Target, a response regulator transcription factor from Tautonia (possibly a single domain of it): MFPHLLLAESDPSLRSILADYFASLGFQVETANDGLDCLDRLRSSQPEVIVIDADLAWGGGDGVLSLIHERQSQVPQAVIAIGTESPERLADRLGLSPQVCLSKPVHPSSLVIRIATQLFTTNLQTANMPAFR

Starting nanobody (VHH): QVQLQESGGGLVQAGGSLRLSCAASGSPLEILFDGWYRQAPGKEREFVATIGPGLVTVYADSVKGRFTISRDNAKNTVYLQMNSLKPEDTAVYYCAVLGIPRFRRREKYSYWGQGTQVTVSS

Folding the sequences together gives this model.
Amino acid sequence: MFPHLLLAESDPSLRSILADYFASLGFQVETANDGLDCLDRLRSSQPEVIVIDADLAWGGGDGVLSLIHERQSQVPQAVIAIGTESPERLADRLGLSPQVCLSKPVHPSSLVIRIATQLFTTNLQTANMPAFR
Amino acid sequence: QVQLQESGGGLVQAGGSLRLSCAASGSPLEILFDGWYRQAPGKEREFVATIGPGLVTVYADSVKGRFTISRDNAKNTVYLQMNSLKPEDTAVYYCAVLGIPRFRRREKYSYWGQGTQVTVSS
Repeated sequence: MFPHLLLAESDPSLRSILADYFASLGFQVETANDGLDCLDRLRSSQPEVIVIDADLAWGGGDGVLSLIHERQSQVPQAVIAIGTESPERLADRLGLSPQVCLSKPVHPSSLVIRIATQLFTTNLQTANMPAFR
Repeated sequence: QVQLQESGGGLVQAGGSLRLSCAASGSPLEILFDGWYRQAPGKEREFVATIGPGLVTVYADSVKGRFTISRDNAKNTVYLQMNSLKPEDTAVYYCAVLGIPRFRRREKYSYWGQGTQVTVSS
């Protein structure tokens, strides 16, 4: 069973391209086209991975990420934010590490690299994997 | 519990080749990705390559065209063929397996090898 990935992106062309790419890699992809839709799907499906556009229609990605951050249970194991600002500005706005933020235009392989890295390292939060820290 | 056994590291001259292997054994997982990472002295660990279940591959820009990741499902082994090696490729190379345990399991779904040293002399 592959990881469940929620893709929250308002641009239908970008949403379709990214969803198809992630599905081809074996993710179980679910999409959301605005902040309300994204929150509804987070609550109902509890994805392991979220890719979220900071510039979502209604509520924006920052509203969604603030709610995820305040609720420490049911947090996705990997969080990636994309947007039109620099990674540093996205990180400041969203309360994230710059390493999980990407500026548009995004190359889909860059997203996969960051997702895989987070998934590989999230299970190491038990502090027993010193070879990679 | 999954165990990863890395092999194939060593010393090689610039322009040479090495093939790294990572054999997985132990309890079965539904494997999603196999990957290679490396860490040079004094640097942070960096991504090298990954291969998914559909054999779709992704490479770091620094190795694209020189390295090839592949998987032999019959041997439960992933390989990293490294060609045209440069001194900058010197690092400890780690393999990783990302898999999803069956529903209701408590096993973590990522596993790491112990690392194999690759040294490229000029």

The site combined helical surface, including target L25, I113, T117, L119 and F120, with loop residues M1, F2, P3 and F27 and the C-terminal tail. The starting binder met it with all three CDRs and with framework residues such as Y37, F47 and W112. Numbering runs sequentially along each chain and follows no antibody scheme. All structures and binding outcomes were estimated by computation, and none was measured. Each trial was built on, and compared with, the best design up to that point, called the parent sequence.

Trial 1 made the change L98T in CDR3. The variant looked like a much worse binder than the parent sequence in the prediction. Binder L98 had rested against target L119 and F120, and with threonine the complex could not be modelled with confidence. Threonine is shorter and branches right next to the backbone, so it may have fitted poorly against that pair. The change was dropped.

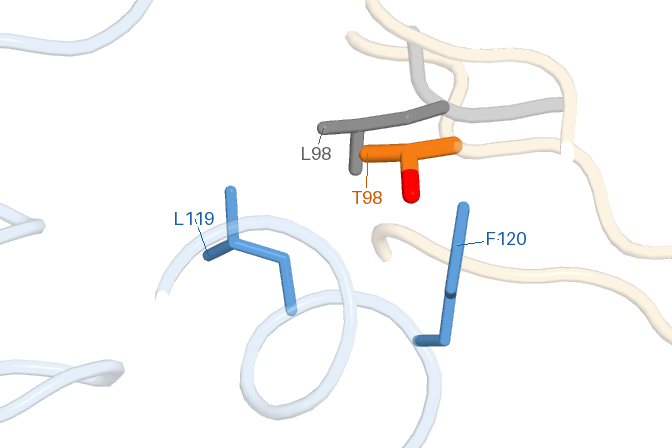
L98T beside target L119 and F120, with the old side chain in gray, the new one in orange and target residues in blue. Only one of the repeated predictions is pictured each time, with dashes for its possible hydrogen bonds; the text counts only contacts that most of the models share.

Trial 2 was L32F in CDR1. With it in place, the binder was predicted to roughly match the parent sequence. Binder L32 lay against target F2 and P3, and phenylalanine kept both while also reaching G26 and F27. There was apparently room for a ring, but the wider contact brought no clear benefit, and leucine stayed.

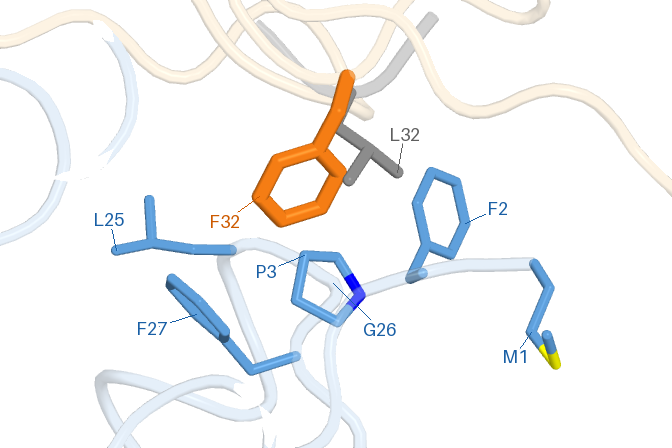
L32F with target F2, P3, G26 and F27.

Trial 3 was V56L+V58E, both in CDR2. Given these changes, the model expected diminished binding. Binder V56 had touched target L25 and V58 had touched I113, whereas the variant had no dependable placement. A charged glutamate is a poor partner for isoleucine, and the longer leucine could have crowded L25, but the two effects could not be separated. Neither change was kept.

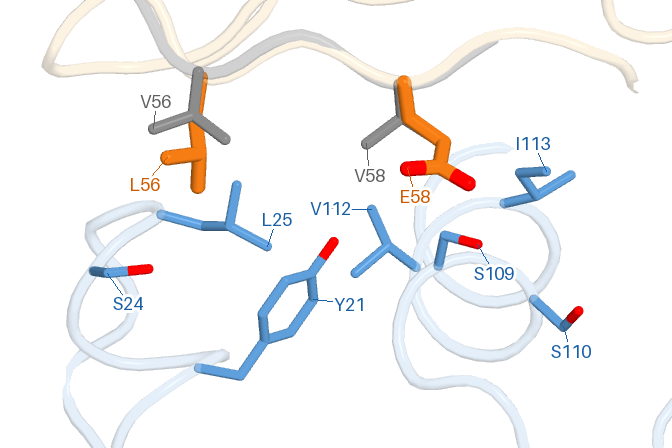
V56L+V58E laid onto the parent's pose, near target L25 and I113.

Trial 4 was V58N alone. This variant looked like a far weaker predicted binder than the parent sequence, and its position on the target was uncertain. Asparagine is close to valine in size, but its amide needs hydrogen-bond partners that the side chain of target I113 cannot supply. Together with the glutamate variant, this suggested that binder position 58 needed a nonpolar side chain. Valine was retained.

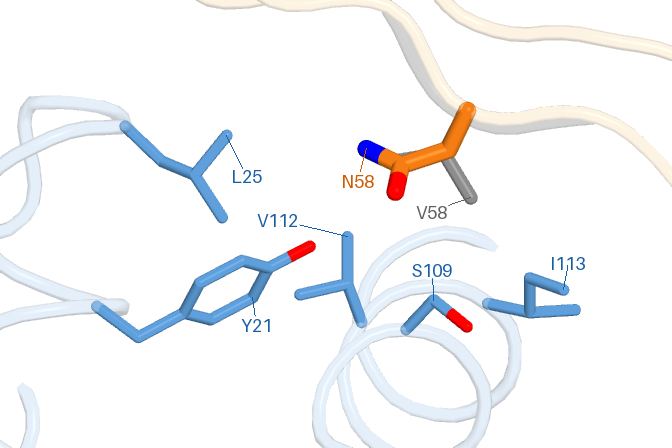
V58N laid onto the parent's pose, with target S109, V112 and I113.

Trial 5 was T50V in CDR2. With valine in place, the binder was predicted to outperform the parent sequence by a wide margin. Binder T50 had made no consistent contact with the target, while V50 sat against target F120. The binder also settled into a somewhat different orientation, bringing its P53 to target G26 and its K108 to target P3. Valine has nearly the shape of threonine, with a methyl in place of the hydroxyl, so it probably gave the F120 ring a more suitable nonpolar neighbor without adding bulk. T50V was carried forward.

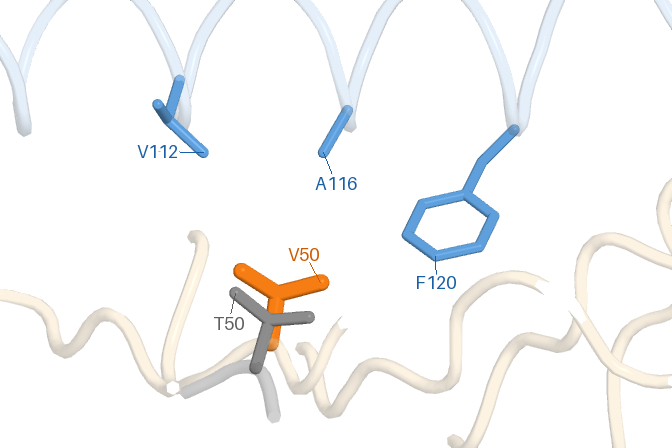
T50V with target V112, A116 and F120.

Trial 6 combined L32V+Y59S, in CDR1 and CDR2. The model expected improved binding from the pair. Binder V32 kept the contact with target P3 but gave up the one with F2. Binder Y59 had only grazed target I113, and serine made no lasting contact. Elsewhere, binder E30 gained a hydrogen bond to the backbone of target M1 and binder F33 reached target L119, while binder P53 and V58 left target G26 and S109, respectively. The smaller side chains may have let neighboring residues settle better, though neither change could be credited alone. Both entered the parent sequence.

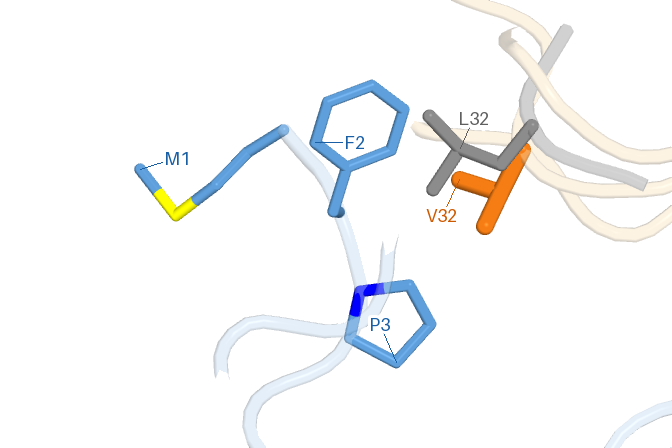
L32V with target M1, F2 and P3.

Trial 7 was I100V in CDR3. In the model, the variant looked like neither a better nor a worse binder than the parent sequence. Binder I100 had touched target M1, and valine, one carbon shorter, no longer did so consistently. That contact with the very end of the target chain seemed to be worth little. Isoleucine stayed.

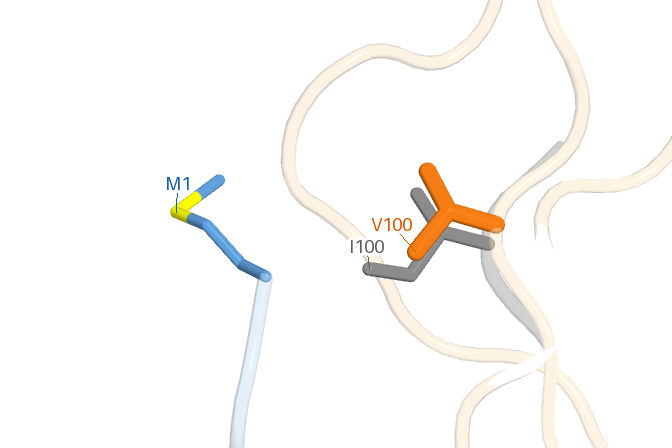
I100V beside target M1.

Trial 8 was V58N+S110T, in CDR2 and CDR3. With both in place, the binder was predicted to underperform the parent sequence badly, and no reliable complex emerged. In the parent, binder V58 covered target I113. Binder S110 lay against target F120, hydrogen-bonded to the backbone of F120 and T122, and paired its own backbone with those of target T122 and Q125. V58N had already been very damaging on an earlier parent and could account for the result, leaving the effect of S110T unknown. Both were discarded.

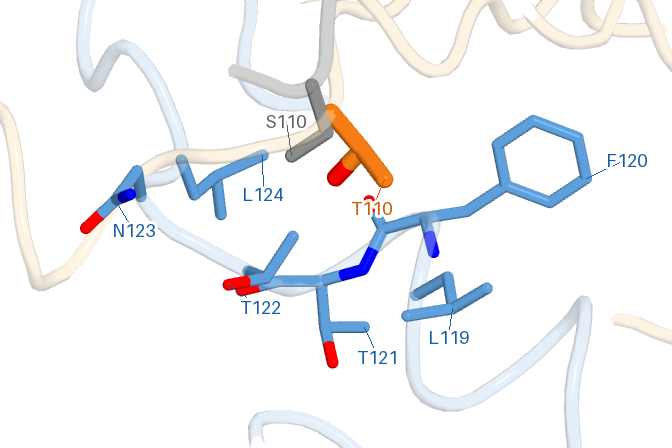
S110T laid onto the parent's pose, alongside target L119 through L124.

Trial 9 was Y109T in CDR3. Given this change, the model expected weaker binding. Binder Y109 had spanned target N123 and Q125, while threonine reached only Q125. Next door, binder S110 lost its hydrogen bonds with target T122 and gained one to the backbone of L124, and binder R45 came away from target P130. The broad tyrosine ring may have helped hold the target's tail in register with CDR3. It was retained.

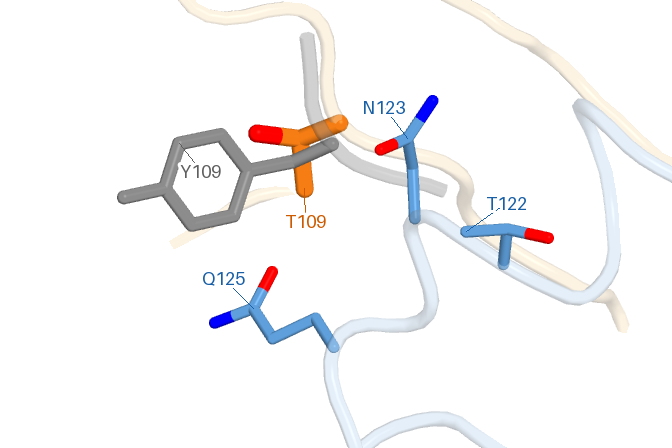
Y109T with target T122, N123 and Q125.

Trial 10 was Y111M, also in CDR3. The variant looked like a much poorer predicted binder than the parent sequence. Binder Y111 had leaned on target Q125, and methionine found no stable partner. The binder moved on the target, its R45 losing target P130 and F132 and its K108 losing target P3. Losses so far from the change suggested that the flat ring supported the wider arrangement in a way that a flexible chain could not. The change was dropped.

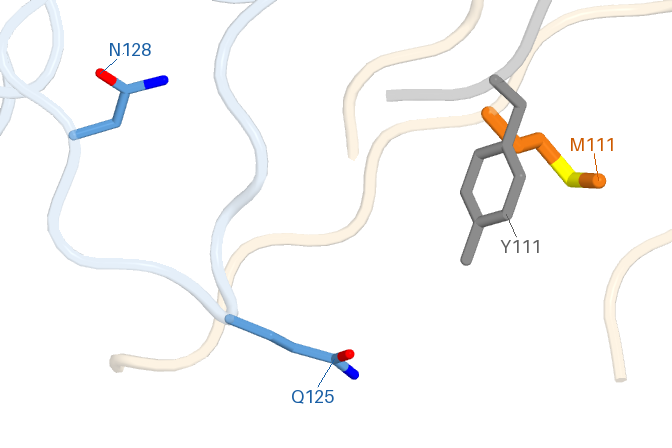
Y111M with target Q125 and N128.

Trial 11 was L98N in CDR3. With asparagine in place, the modelled binder about matched the parent sequence. Like leucine, N98 lay against target L119 and F120, and it added a hydrogen bond to the L119 backbone. Binder S110 gained hydrogen bonds to the backbone of target L119 and N123, binder R106 replaced I100 against target M1, and binder K108 lost target P3. Asparagine branches at the same point as leucine, so shape may explain why it was tolerated where threonine was not, with the new bond offsetting its polarity. The two were tried on different parents, however. Leucine stayed.

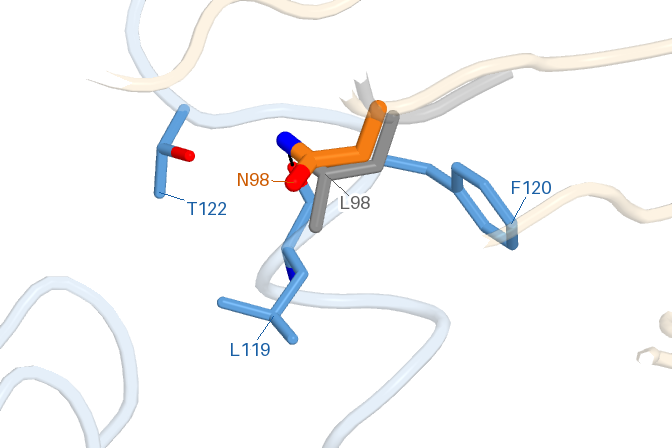
L98N with target L119, F120 and T122.

Trial 12 was F33H in CDR1. The model expected sharply diminished binding and could not settle on a trustworthy complex. Binder F33 had nestled among target F27, L119 and F120, all hydrophobic. Histidine keeps a ring, but a smaller and more polar one, whose nitrogens were probably costly to bury there. Phenylalanine was retained.

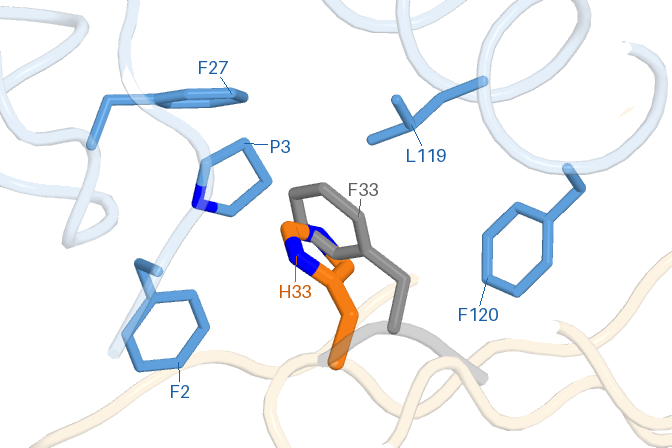
F33H among target F27, L119 and F120.

Trial 13 was G52F in CDR2. The variant looked like a better binder than the parent sequence in the prediction. Binder G52, lacking a side chain, had no regular contact with the target, whereas F52 reached target F2, L25, F27 and V112. Binder F33 exchanged target F27 for F2 and A116, and binder V32 regained target F2. Binder E30 lost its hydrogen bond to target M1, and binder R45 lost target P130. The new ring appeared to fill a vacant hydrophobic hollow, which presumably outweighed those losses. G52F was carried forward.

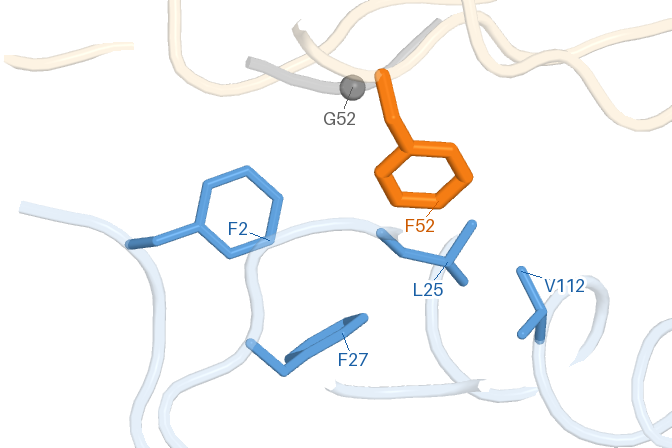
G52F among target F2, L25, F27 and V112.

Trial 14 was K108L in CDR3. With leucine in place, predicted binding was level with that of the parent sequence. Binder K108 by then formed a salt bridge with target E48, hydrogen-bonded to the M1 backbone and touched F2 and P3. Leucine gave up both polar interactions, lay against target P3, E48 and Q77, and made a hydrogen bond from its backbone to N123. Binder F33 also lost target F2. The salt bridge seemed replaceable, perhaps because ion pairs near solvent often yield little net energy. Lysine stayed.

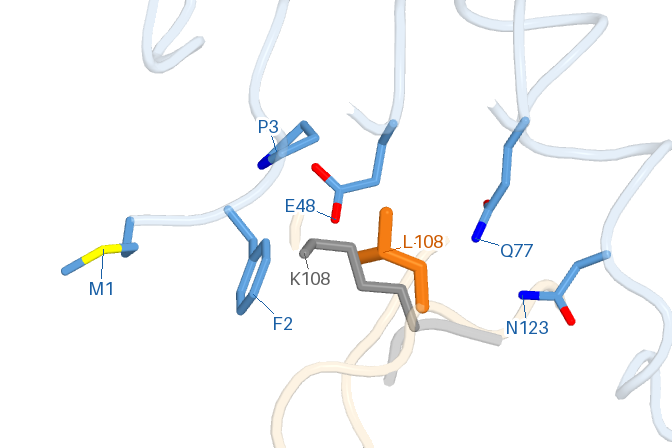
K108L with target P3, E48, Q77 and N123.

Trial 15 was D34F+K108W, in CDR1 and CDR3. Given the pair, the model expected essentially unaltered binding. Binder residue 34 only brushed target F120, whether aspartate or phenylalanine. Binder W108 lost the salt bridge but kept a hydrogen bond to the backbone of target M1, covered M1, F2, P3 and E48, and bonded through its backbone to N123. Binder R106 gained contacts with target H4, S45 and Q46, while binder F52 lost target F2. Gains and losses may have cancelled, and neither change was kept.

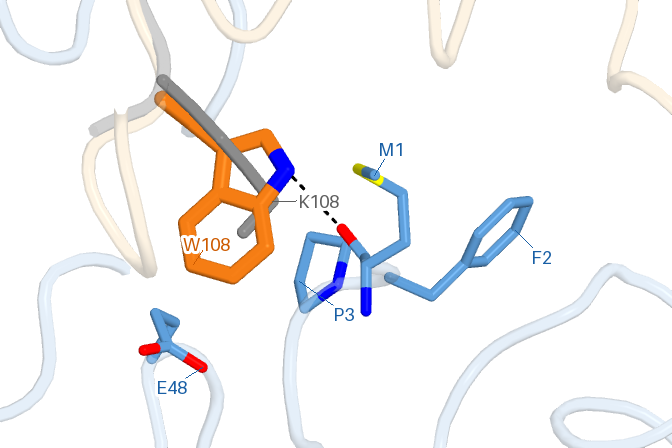
K108W with target M1, F2, P3 and E48.

Trial 16 was P53I in CDR2. The variant looked like a far worse predicted binder than the parent sequence, with no convincing placement on the target. Binder P53 had sat against target F2. Isoleucine is also nonpolar, so that contact alone did not explain the result. Proline restricts the backbone and may have held the CDR2 turn in shape beside F52. It was retained.

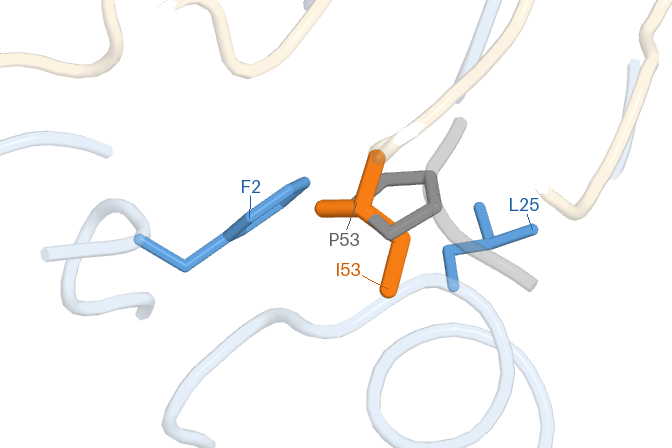
P53I laid onto the parent's pose, near target F2 and L25.

Trial 17 was S110F in CDR3. With phenylalanine in place, the binder was predicted to fall far below the parent sequence. Binder S110 had hydrogen-bonded to the backbone of target F120 and T122 and paired main chains with N123 and Q125. F110 touched target L119, F120 and N123 but kept none of those bonds. Binder V50, L98 and W112 also lost target F120, L119 and M129, respectively. The ring likely wedged apart a close approach that suited a small hydroxyl side chain, and the change was dropped.

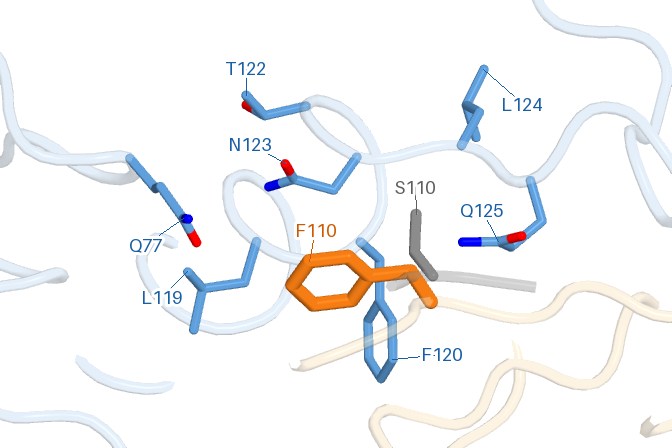
S110F alongside target L119, F120, T122, N123 and Q125.

The best design overall carried L32V+T50V+G52F+Y59S. It was predicted to bind far better than the starting nanobody, and its interface was modelled with confidence.

Final sequence: QVQLQESGGGLVQAGGSLRLSCAASGSPLEIVFDGWYRQAPGKEREFVAVIFPGLVTVSADSVKGRFTISRDNAKNTVYLQMNSLKPEDTAVYYCAVLGIPRFRRREKYSYWGQGTQVTVSS

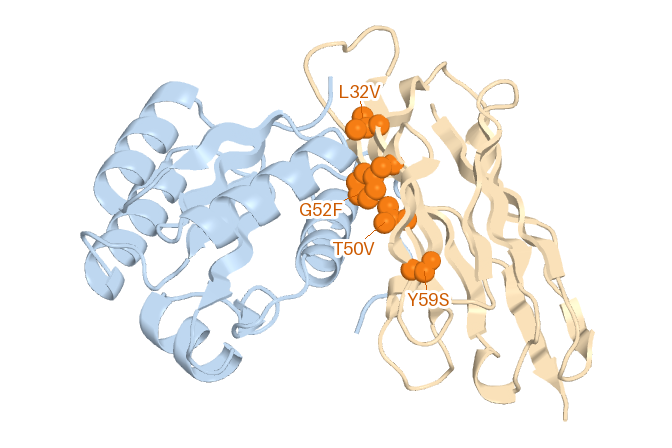
The whole final complex, with the target in pale blue, the binder in pale orange and side chains that differ from the start as orange spheres.

The predictions favored a binder that enclosed target F120 with nonpolar surface, here from binder F33, V50, A96, L98, Y37 and W112, the last two also hydrogen-bonding to target T117 and the F120 backbone, respectively. In CDR2 they favored valine at 50, phenylalanine at 52 to reach target F2, L25, F27 and V112, proline at 53, and valine at 58 against target I113. Along the target's tail they favored a small hydrogen-bonding serine at binder 110, flanked by tyrosines at 109 and 111. Binder positions 32, 100 and 108 were more forgiving, and extra contacts at 32 or 108 brought no predicted gain. The changes to avoid, by these predictions, were polar side chains at binder 33 or 58, threonine at 98, loss of the proline at 53, loss of either tyrosine ring at 109 or 111, and a bulky side chain at 110.